# Reading a nanobody interface through its substitutions

The target is a pentapeptide repeat-containing protein from Cyanophyceae: MEIPFPESMSWEQGQFKGLDLSGIILRKSSIRWVRIFMDGVILRGADLTDVDLGESNFEGADLSHAILRVTRFFQSVFDRANLSGADLTGAALVESGFFGANLSGANLNNARISSMGFVCTDLTEATFKEARLASVWFEEAKLLRTDFLGAEFSPETFRGSGVRFRDCHFEGTLMPDGSVRSCQVGGSGI

The starting nanobody, numbered sequentially along its chain: DVQLVESGGGSVQAGGSLRLSCAASGKTSRLRAMGWFRQAPGKEREGVAAGFVKYDYTYYADSVKGRFTVSLDNAENTVYLQMNSLKPEDTALYYCAAARPYFAFVLPEEAYNYWGQGTQVTVSS

Folding the sequences together gives this model.
Amino acid sequence: MEIPFPESMSWEQGQFKGLDLSGIILRKSSIRWVRIFMDGVILRGADLTDVDLGESNFEGADLSHAILRVTRFFQSVFDRANLSGADLTGAALVESGFFGANLSGANLNNARISSMGFVCTDLTEATFKEARLASVWFEEAKLLRTDFLGAEFSPETFRGSGVRFRDCHFEGTLMPDGSVRSCQVGGSGI
Amino acid sequence: DVQLVESGGGSVQAGGSLRLSCAASGKTSRLRAMGWFRQAPGKEREGVAAGFVKYDYTYYADSVKGRFTVSLDNAENTVYLQMNSLKPEDTALYYCAAARPYFAFVLPEEAYNYWGQGTQVTVSS
């Protein structure tokens, strides 16, 4: 099922709040979808492949097992959202929030992730194979059996670039070079 | 646009207390985090304390934990920093900062888009 969205919607609009849109098919068009309010929406198993969504609110949304392949999120909020088992292969996540989100079992292989953080985020068994991370912070994240094999952690070449971990739970975590990490990284850091 | 105005800085003897305030005005309904940073002479600016506006989650640098308390008054669009048991090493220019609605970092400086002018705190021996 395809639902046409207007070219833009204000941040204060809650048109889709709490709606059950499970299995819906949303496809990219020549028209950008900006400022869409989807807080609490149910998008379980929905197909948002190749959608360009900006400044949109998915707070508390259920996106479990959603297909988000090559989907582009810019300045979007997924705080406390359920993305367990979601397919974000090749997605672009830029300047977006995931406070308290559930990304357990999510596939972020080949994703491009920049200028954002995973704070109190459950990444248990999530995969980031060949993903590209730049200016990304993991803070109090659950990284149990999280797979970063082959991921590119961009180095700190300017203020705020690079990948940092603080107070995360590492257990069987596969790092980009293939090494395995099983300890909590504590303390404040640069 | 958001404007941040700090107040409450000044000079105090070691062991004393100060309370900093930062009032936000403008498009404040979209702020996600507010916090305090400081820069001592010759040092890089560092995060001191911060909190998410919508969530009961606060963070403190290890050097101030137990002595400083950050609190947010969303009705007044104001963040406070209560600084107790002050030490000479707390001497610094203290900046209020606020994050755009789409960043979720708490203390990394790069997560904060809006900055105050800074207020000086001086702790003498």
């Amino acid at each position: 099922m395809e639902i046409p969205f207007p070219e833009s919607m204000s941040w204060e609009q809650g048109q889709f709040k709490g709606l059950d849109l499970s299995g819906i098919i949303l496809r990219k068009s020549s028209i950008r979808w900006v400022r869409i309010f989807m807080d609490g929406v149910i998008l379980r198993g929905a197909d948002l492949t190749d959608v360009d969504l900006g400044e949109s609110n998915f707070e508390g949304a259920d996106l479990s097992h959603a297909i988000l392949r090559v989907t582009r999120f810019f300045q979007s909020v997924f705080d406390r959202a359920n993305l367990s088992g979601a397919d974000l292969t090749g997605a672009a996540l830029v300047e977006s929030g995931f406070f308290g989100a559930n990304l357990s079992g999510a596939n972020l292989n080949n994703a491009r992730i920049s200028s954002m953080g995973f704070v109190c985020t459950d990444l248990t068994e999530a995969t980031f194979k060949e993903a590209r991370l730049a200016s990304v912070w993991f803070e109090e994240a659950k990284l149990l059996r999280t797979d970063f094999l082959g991921a590119e952690f961009s180095p700190e070449t300017f203020r705020g670039s690079g990948v940092r971990f603080r107070d995360c739970h590492f257990e069987g975590t596969l790092m980009p070079d293939g090494s395995v990490r099983s300890c909590q990284v504590g303390g404040s850091g640069i | 646009d958001v404007q941040l105005v700090e107040s409450g800085g000044g000079s105090v003897q070691a062991g004393g207390s100060l309370r900093l305030s930062c009032a936000a005005s403008g498009k404040t309904s979209r702020l996600r985090a507010m916090g305090w940073f400081r820069q001592a002479p010759g040092k890089e600016r560092e995060g001191v304390a911060a909190g998410f506006v919508k969530y009961d989650y606060t963070y403190y640098a290890d050097s101030v934990k137990g002595r400083f308390t950050v609190s947010l008054d969303n009705a007044e669009n104001t963040v406070y920093l209560q600084m107790n048991s002050l030490k000479p090493e707390d001497t610094a220019l203290y900046y209020c900062a606020a994050a755009r609605p789409y960043f979720a970092f708490v203390l990394p400086e790069e997560a904060y888009n809006y900055w105050g002018q800074g207020t000086q705190v001086t702790v003498s021996s």

All structures and binding outcomes here are computational predictions, not measurements.

1. Problem: The binder's Y57, in CDR2, rests against the target's F99, V119, C120 and E140. Is Y57I predicted to gain or lose affinity? Solution: Likely to lose it, so the starting sequence remains the working design. No reliable binding arrangement emerges. A branched isoleucine may cover this patch less well than a flat ring.

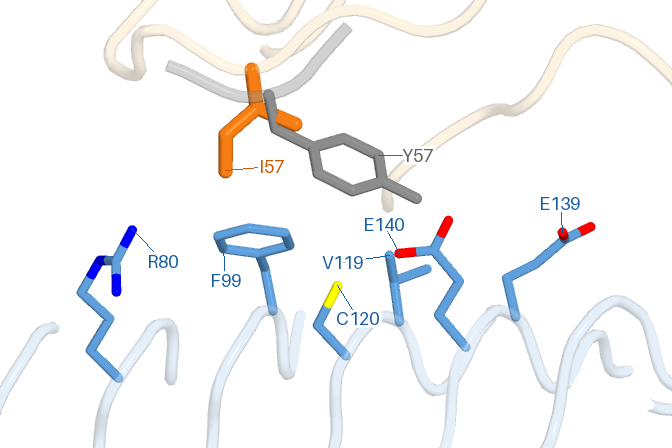
Y57I near target F99, V119, C120 and E140, with the old side chain gray, the new one orange and the target blue. Each close-up shows one of several predicted models, with close polar atoms joined by dashes; the text follows the consensus of the predictions, so the two can differ.

2. Problem: In CDR3, Y102 leans on the target's E55 and Q75. Is Y102G worth synthesizing for tighter predicted binding? Solution: Probably not; predicted binding looks unchanged, and tyrosine stays. The nanobody shifts, leaving glycine grazing target E95, S96, G97, M116 and G117. The large ring appears dispensable.

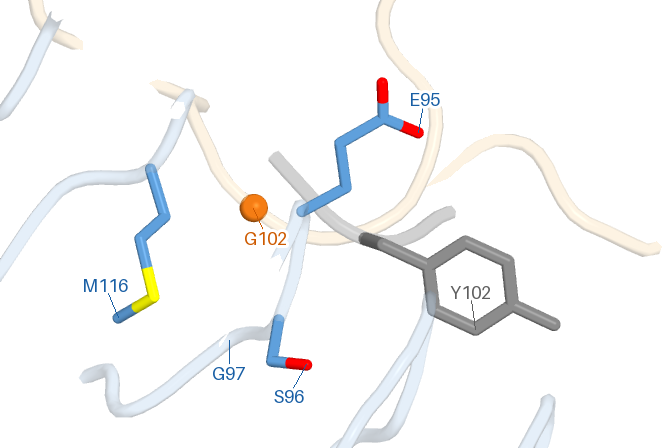
Y102G beside target E95, S96, G97 and M116, with the old binder superimposed on the new pose.

3. Problem: Y57T/F103G changes the tyrosine over target F99 and a CDR3 phenylalanine touching target E95. Does it hold on as well as before? Solution: No, it is predicted to hold less well and is dropped. Its placement is uncertain. Threonine may share isoleucine's shortcoming at 57, though F103G could also contribute.

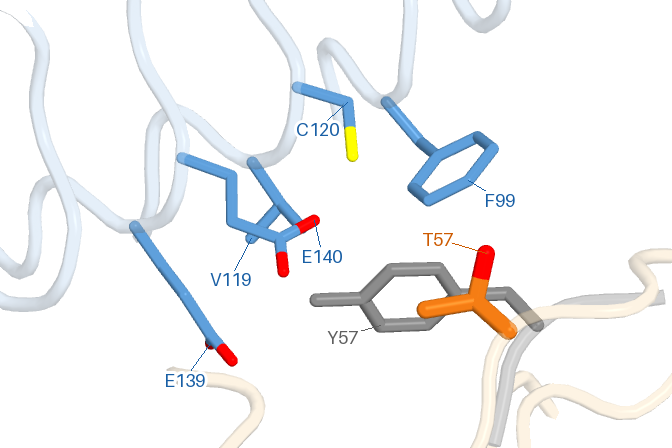
The Y57T substitution near target F99, V119, C120 and E140.

4. Problem: Binder F52 and Y57 both meet target F99, F103 meets target E95, and V106 only brushes target E139. Is F52Y/Y57H/F103A/V106L expected to gain or lose affinity? Solution: It is predicted to gain, and becomes the working design. Y52 and H57 keep rings against target F99, and H57 also touches E140. A103 and L106 make no lasting contact. Elsewhere, binder A104 and F105 pick up target M116 and V136 respectively, while binder Y59 loses target R166. Histidine may supply the flat shape that isoleucine and threonine lack, but no single substitution can take the credit.

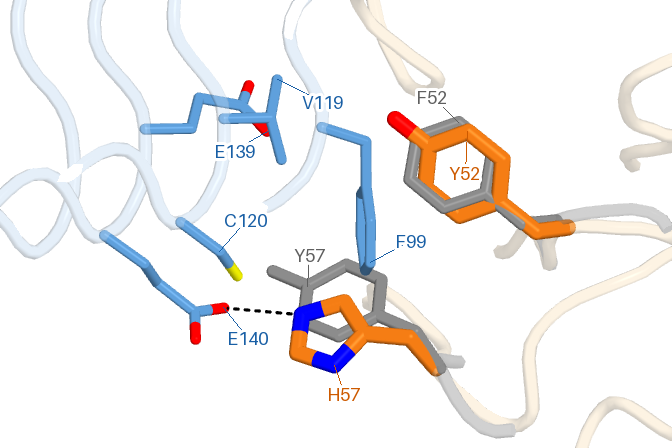
Y57H and F52Y around target F99, V119 and E140.

5. Problem: R32, in CDR1, forms a salt bridge with the target's D79. Is R32H worth making? Solution: No, it is predicted to bind far worse, so arginine stays. The model finds no convincing placement. Histidine is shorter and mostly neutral, so it likely cannot replace the charge pair.

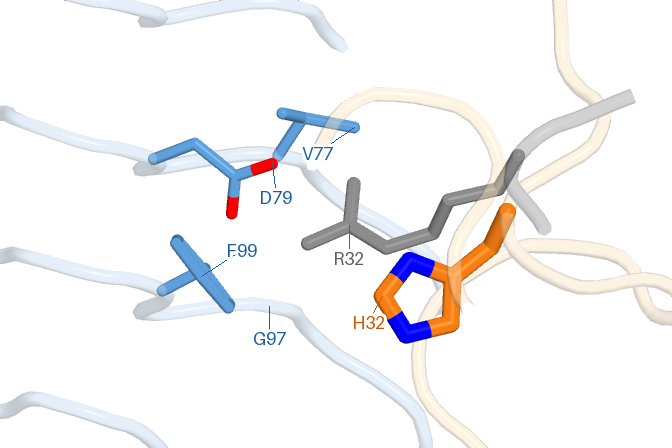
R32H beside target V77 and D79.

6. Problem: Y55, in CDR2, hydrogen-bonds to target E59 and D79 and lies against D79, R80 and F99. Does Y55A keep its grip? Solution: No, the predicted grip is much weaker, and the substitution is discarded. No dependable complex appears. Alanine removes both the packing ring and the hydrogen-bonding hydroxyl, and either could matter.

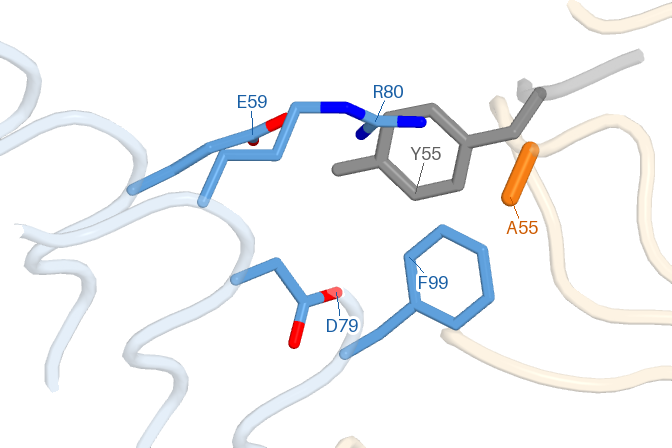
Y55A among target E59, D79, R80 and F99.

7. Problem: Binder R30 touches target W11 and pairs with E12. Binder Y52 and Y55 share target F99, and Y102 meets target Q75. Which way does R30S/Y52S/Y55F/Y102L move predicted affinity? Solution: Sharply down, so the working design stands. The binding geometry is unresolved. Phenylalanine at 55 lacks the hydroxyl that bonds to the target's acids, a plausible cost, but three other changes share suspicion.

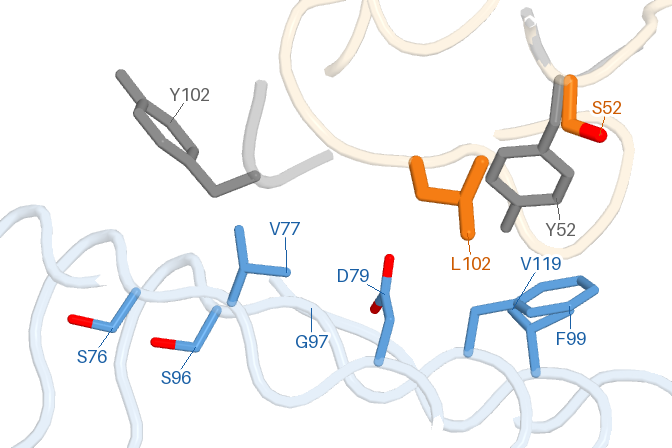
Y102L and Y52S near target V77, S96, F99 and V119, with the variant overlaid on the earlier pose.

8. Problem: R30Y/Y55K/H57D/R100N replaces the arginine paired with target E12, two rings on target F99, and a CDR3 arginine skimming target Q75 and E95. Does it merit synthesis? Solution: No, predicted binding is far worse, and it is set aside. No trustworthy arrangement is found. Losing both rings may strip the packing around F99, and aspartate could repel target E140, though these effects cannot be separated.

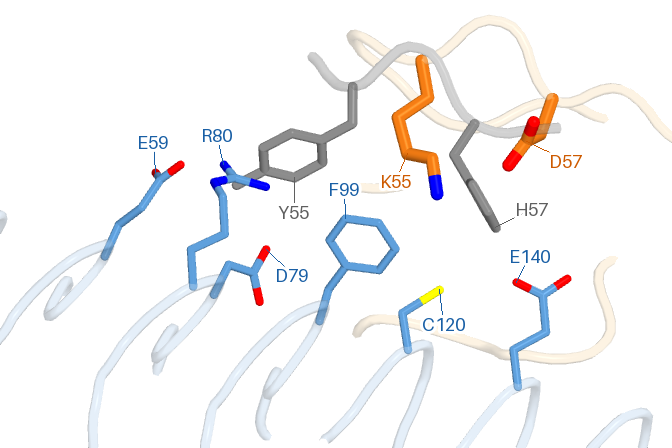
Y55K and H57D near target E59, D79, F99 and E140.

9. Problem: In CDR3, Y102 touches target Q75 and A104 touches target M116. Does Y102G/A104G hold on as well? Solution: Yes, and even better in the prediction, making it the working design. The nanobody repositions, and G102 forms a backbone-to-backbone hydrogen bond with target G117, while G104 grazes V119 and E139. Binder R30 trades target W11 for E55 and the Q75 backbone, and binder R32 adds target V77. Hydrogen bonds from binder Y55 to target D79 and from binder Y60 to target R166 disappear. Glycines probably let the loop settle closer. Y102G alone was neutral earlier, so the benefit may depend on A104G or on design 4's substitutions.

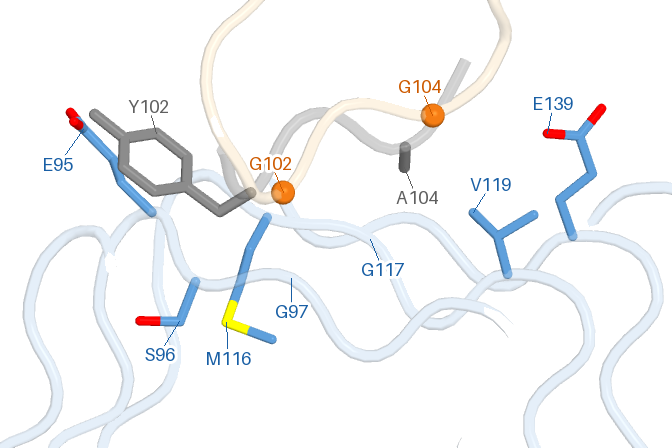
Y102G and A104G near target G117, V119 and E139, with the old binder superimposed on the new pose.

10. Problem: Binder R32 contacts target V77 and D79, while Y59, in CDR2, lies on target E139 and hydrogen-bonds to E140. Is R32V/Y59R expected to gain or lose affinity? Solution: Likely to lose it, so neither substitution is kept. R59 makes salt bridges with target E139, E140 and D167, but sits close to the positive R166. V32 makes no stable contact, and CDR3 loses its links to target E95, S96 and G117. The new charge pairs apparently cannot offset these costs.

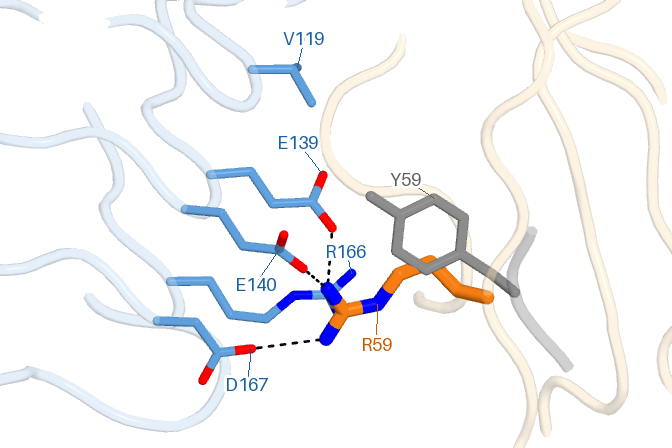
Y59R among target E139, E140, R166 and D167.

11. Problem: Binder K54 and Y55 both bond to target E59, H57 bonds to target E140, and G104 skims target V119 and E139. Is K54N/Y55V/H57E/G104K worth synthesizing? Solution: No, it is expected to bind much worse and goes no further. It has no credible modelled placement. Likely contributors include the missing salt bridge at 54, two lost rings and an acid near target E140.

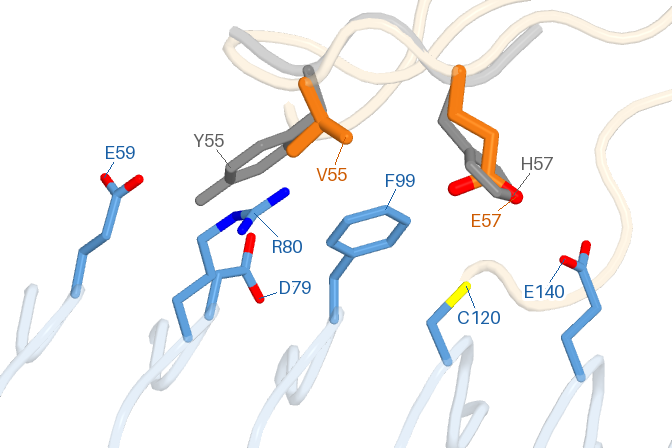
Y55V and H57E near target E59, F99 and E140, with the variant overlaid on the earlier pose.

12. Problem: In CDR3, G102 bonds to target G117, G104 barely reaches the target, L107 has no regular partner, and E110 pairs with target R164. Does G102Y/G104P/L107F/E110D hold as firmly? Solution: No, its predicted hold is weaker, and the working design stays. In a shifted pose, Y102 hydrogen-bonds to target D79, while P104, F107 and D110 touch target W137, R159 and F158 respectively. The G117 bond and the salt bridges to target R164 and D79 are gone. A bulkier, stiffer loop may displace more useful contacts than it adds.

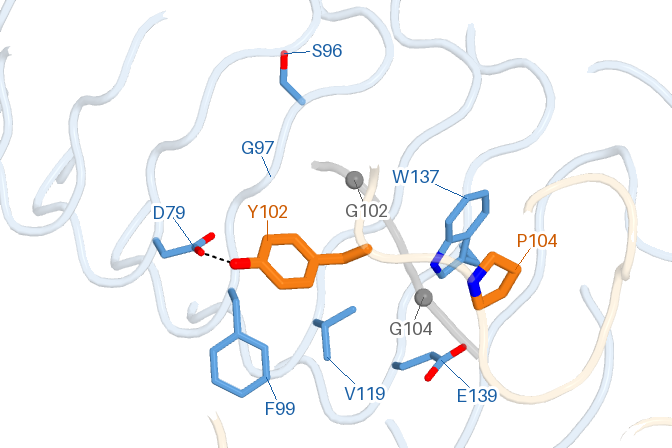
G102Y and G104P near target D79, F99 and W137.

13. Problem: Binder R32 and E110 form salt bridges with target D79 and R164 respectively. Is R32N/E110S predicted to gain or lose affinity? Solution: It is predicted to lose it, so both charges stay. N32 only grazes target D79, and S110 only brushes W137, R159 and G160. Binder Y55 regains its bond to target D79, but H57, Y59 and P101 each lose a contact. Short, neutral side chains seem poor replacements for these charge pairs.

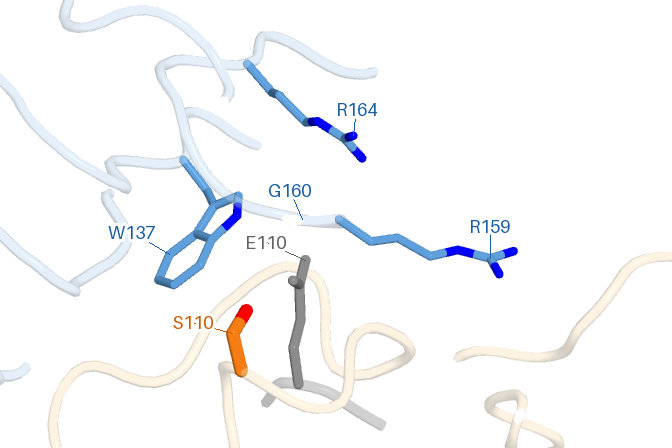
E110S near target W137, R159, G160 and R164.

14. Problem: P108, in CDR3, now has no consistent contact with the target. Is P108S worth making? Solution: Yes, it is predicted to bind better and becomes the working design. Serine has no consistent contact either, so the contacts do not explain the gain. Removing proline's backbone constraint may help the loop.

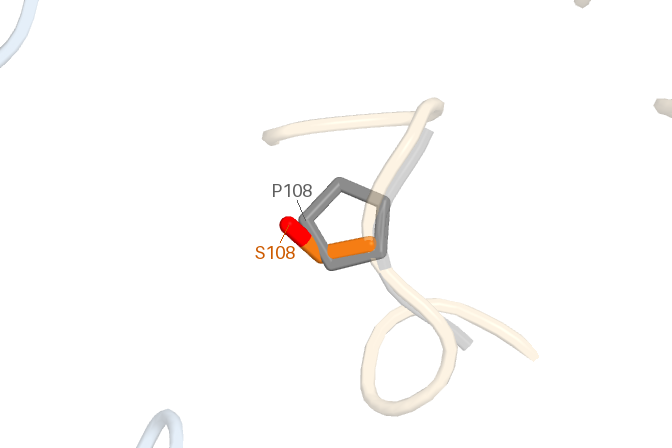
P108S, with no target residue close enough to draw.

15. Problem: Binder S29 and S108 have no steady partners, Y52 lies on target F99 and V119, and A103 grazes target V119 and W137. Does S29F/Y52F/A103E/S108P hold on as well? Solution: No, it is predicted to hold far less well and is not adopted. Its position on the target is uncertain. It undoes the favorable P108S and may force a charge against hydrophobic residues at 103, but the cause is not isolated.

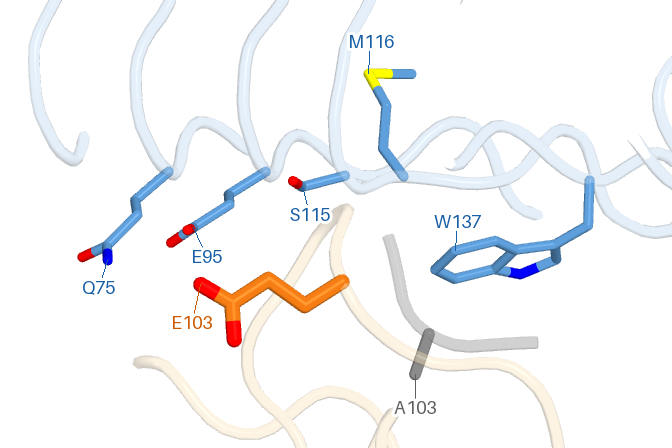
A103E near target E95, M116 and W137, with the variant overlaid on the earlier pose.

Design 14 is the best overall, carrying F52Y/Y57H/Y102G/F103A/A104G/V106L/P108S. It has a confidently modelled interface and far better predicted binding than the start.

Its sequence: DVQLVESGGGSVQAGGSLRLSCAASGKTSRLRAMGWFRQAPGKEREGVAAGYVKYDHTYYADSVKGRFTVSLDNAENTVYLQMNSLKPEDTALYYCAAARPGAGFLLSEEAYNYWGQGTQVTVSS

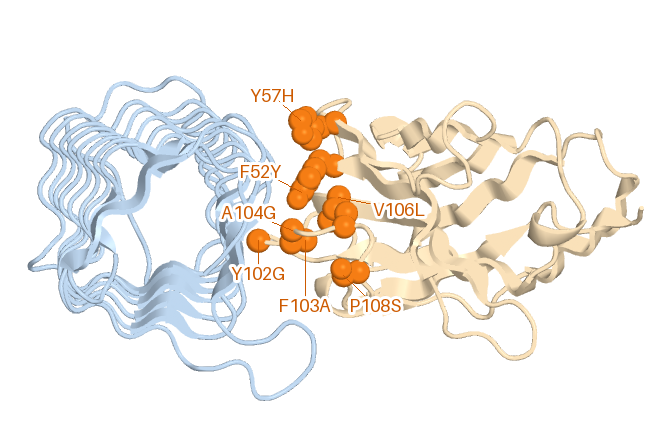
The final complex, with the target pale blue, the binder pale orange and substituted side chains as orange spheres.

For this target, the predictions favor rings at binder positions 52, 55 and 57 around target F99, with polar groups reaching the neighboring acids: Y55 to E59 and H57 to E140. Binder Y59 also bonds to target E140, and F105 lies across target W137, E139, R164 and R166.

They also favor complementary charges: binder R32, K54, R100 and E110 opposite target D79, E59, E95 and R164 respectively. R32 and Y55 have the clearest support, since replacing either alone causes a large predicted loss. In CDR3, the preferred combination is small residues at 102 to 104, which appear to bring the backbone up to target G117, and serine at 108.

The predictions argue against giving up the charge at 32, the tyrosine at 55 or the ring at 57. Less certainly, because those substitutions come only in groups, they disfavor acids at 57 or 103, a lost or shortened acid at 110, and bulk or proline at 104.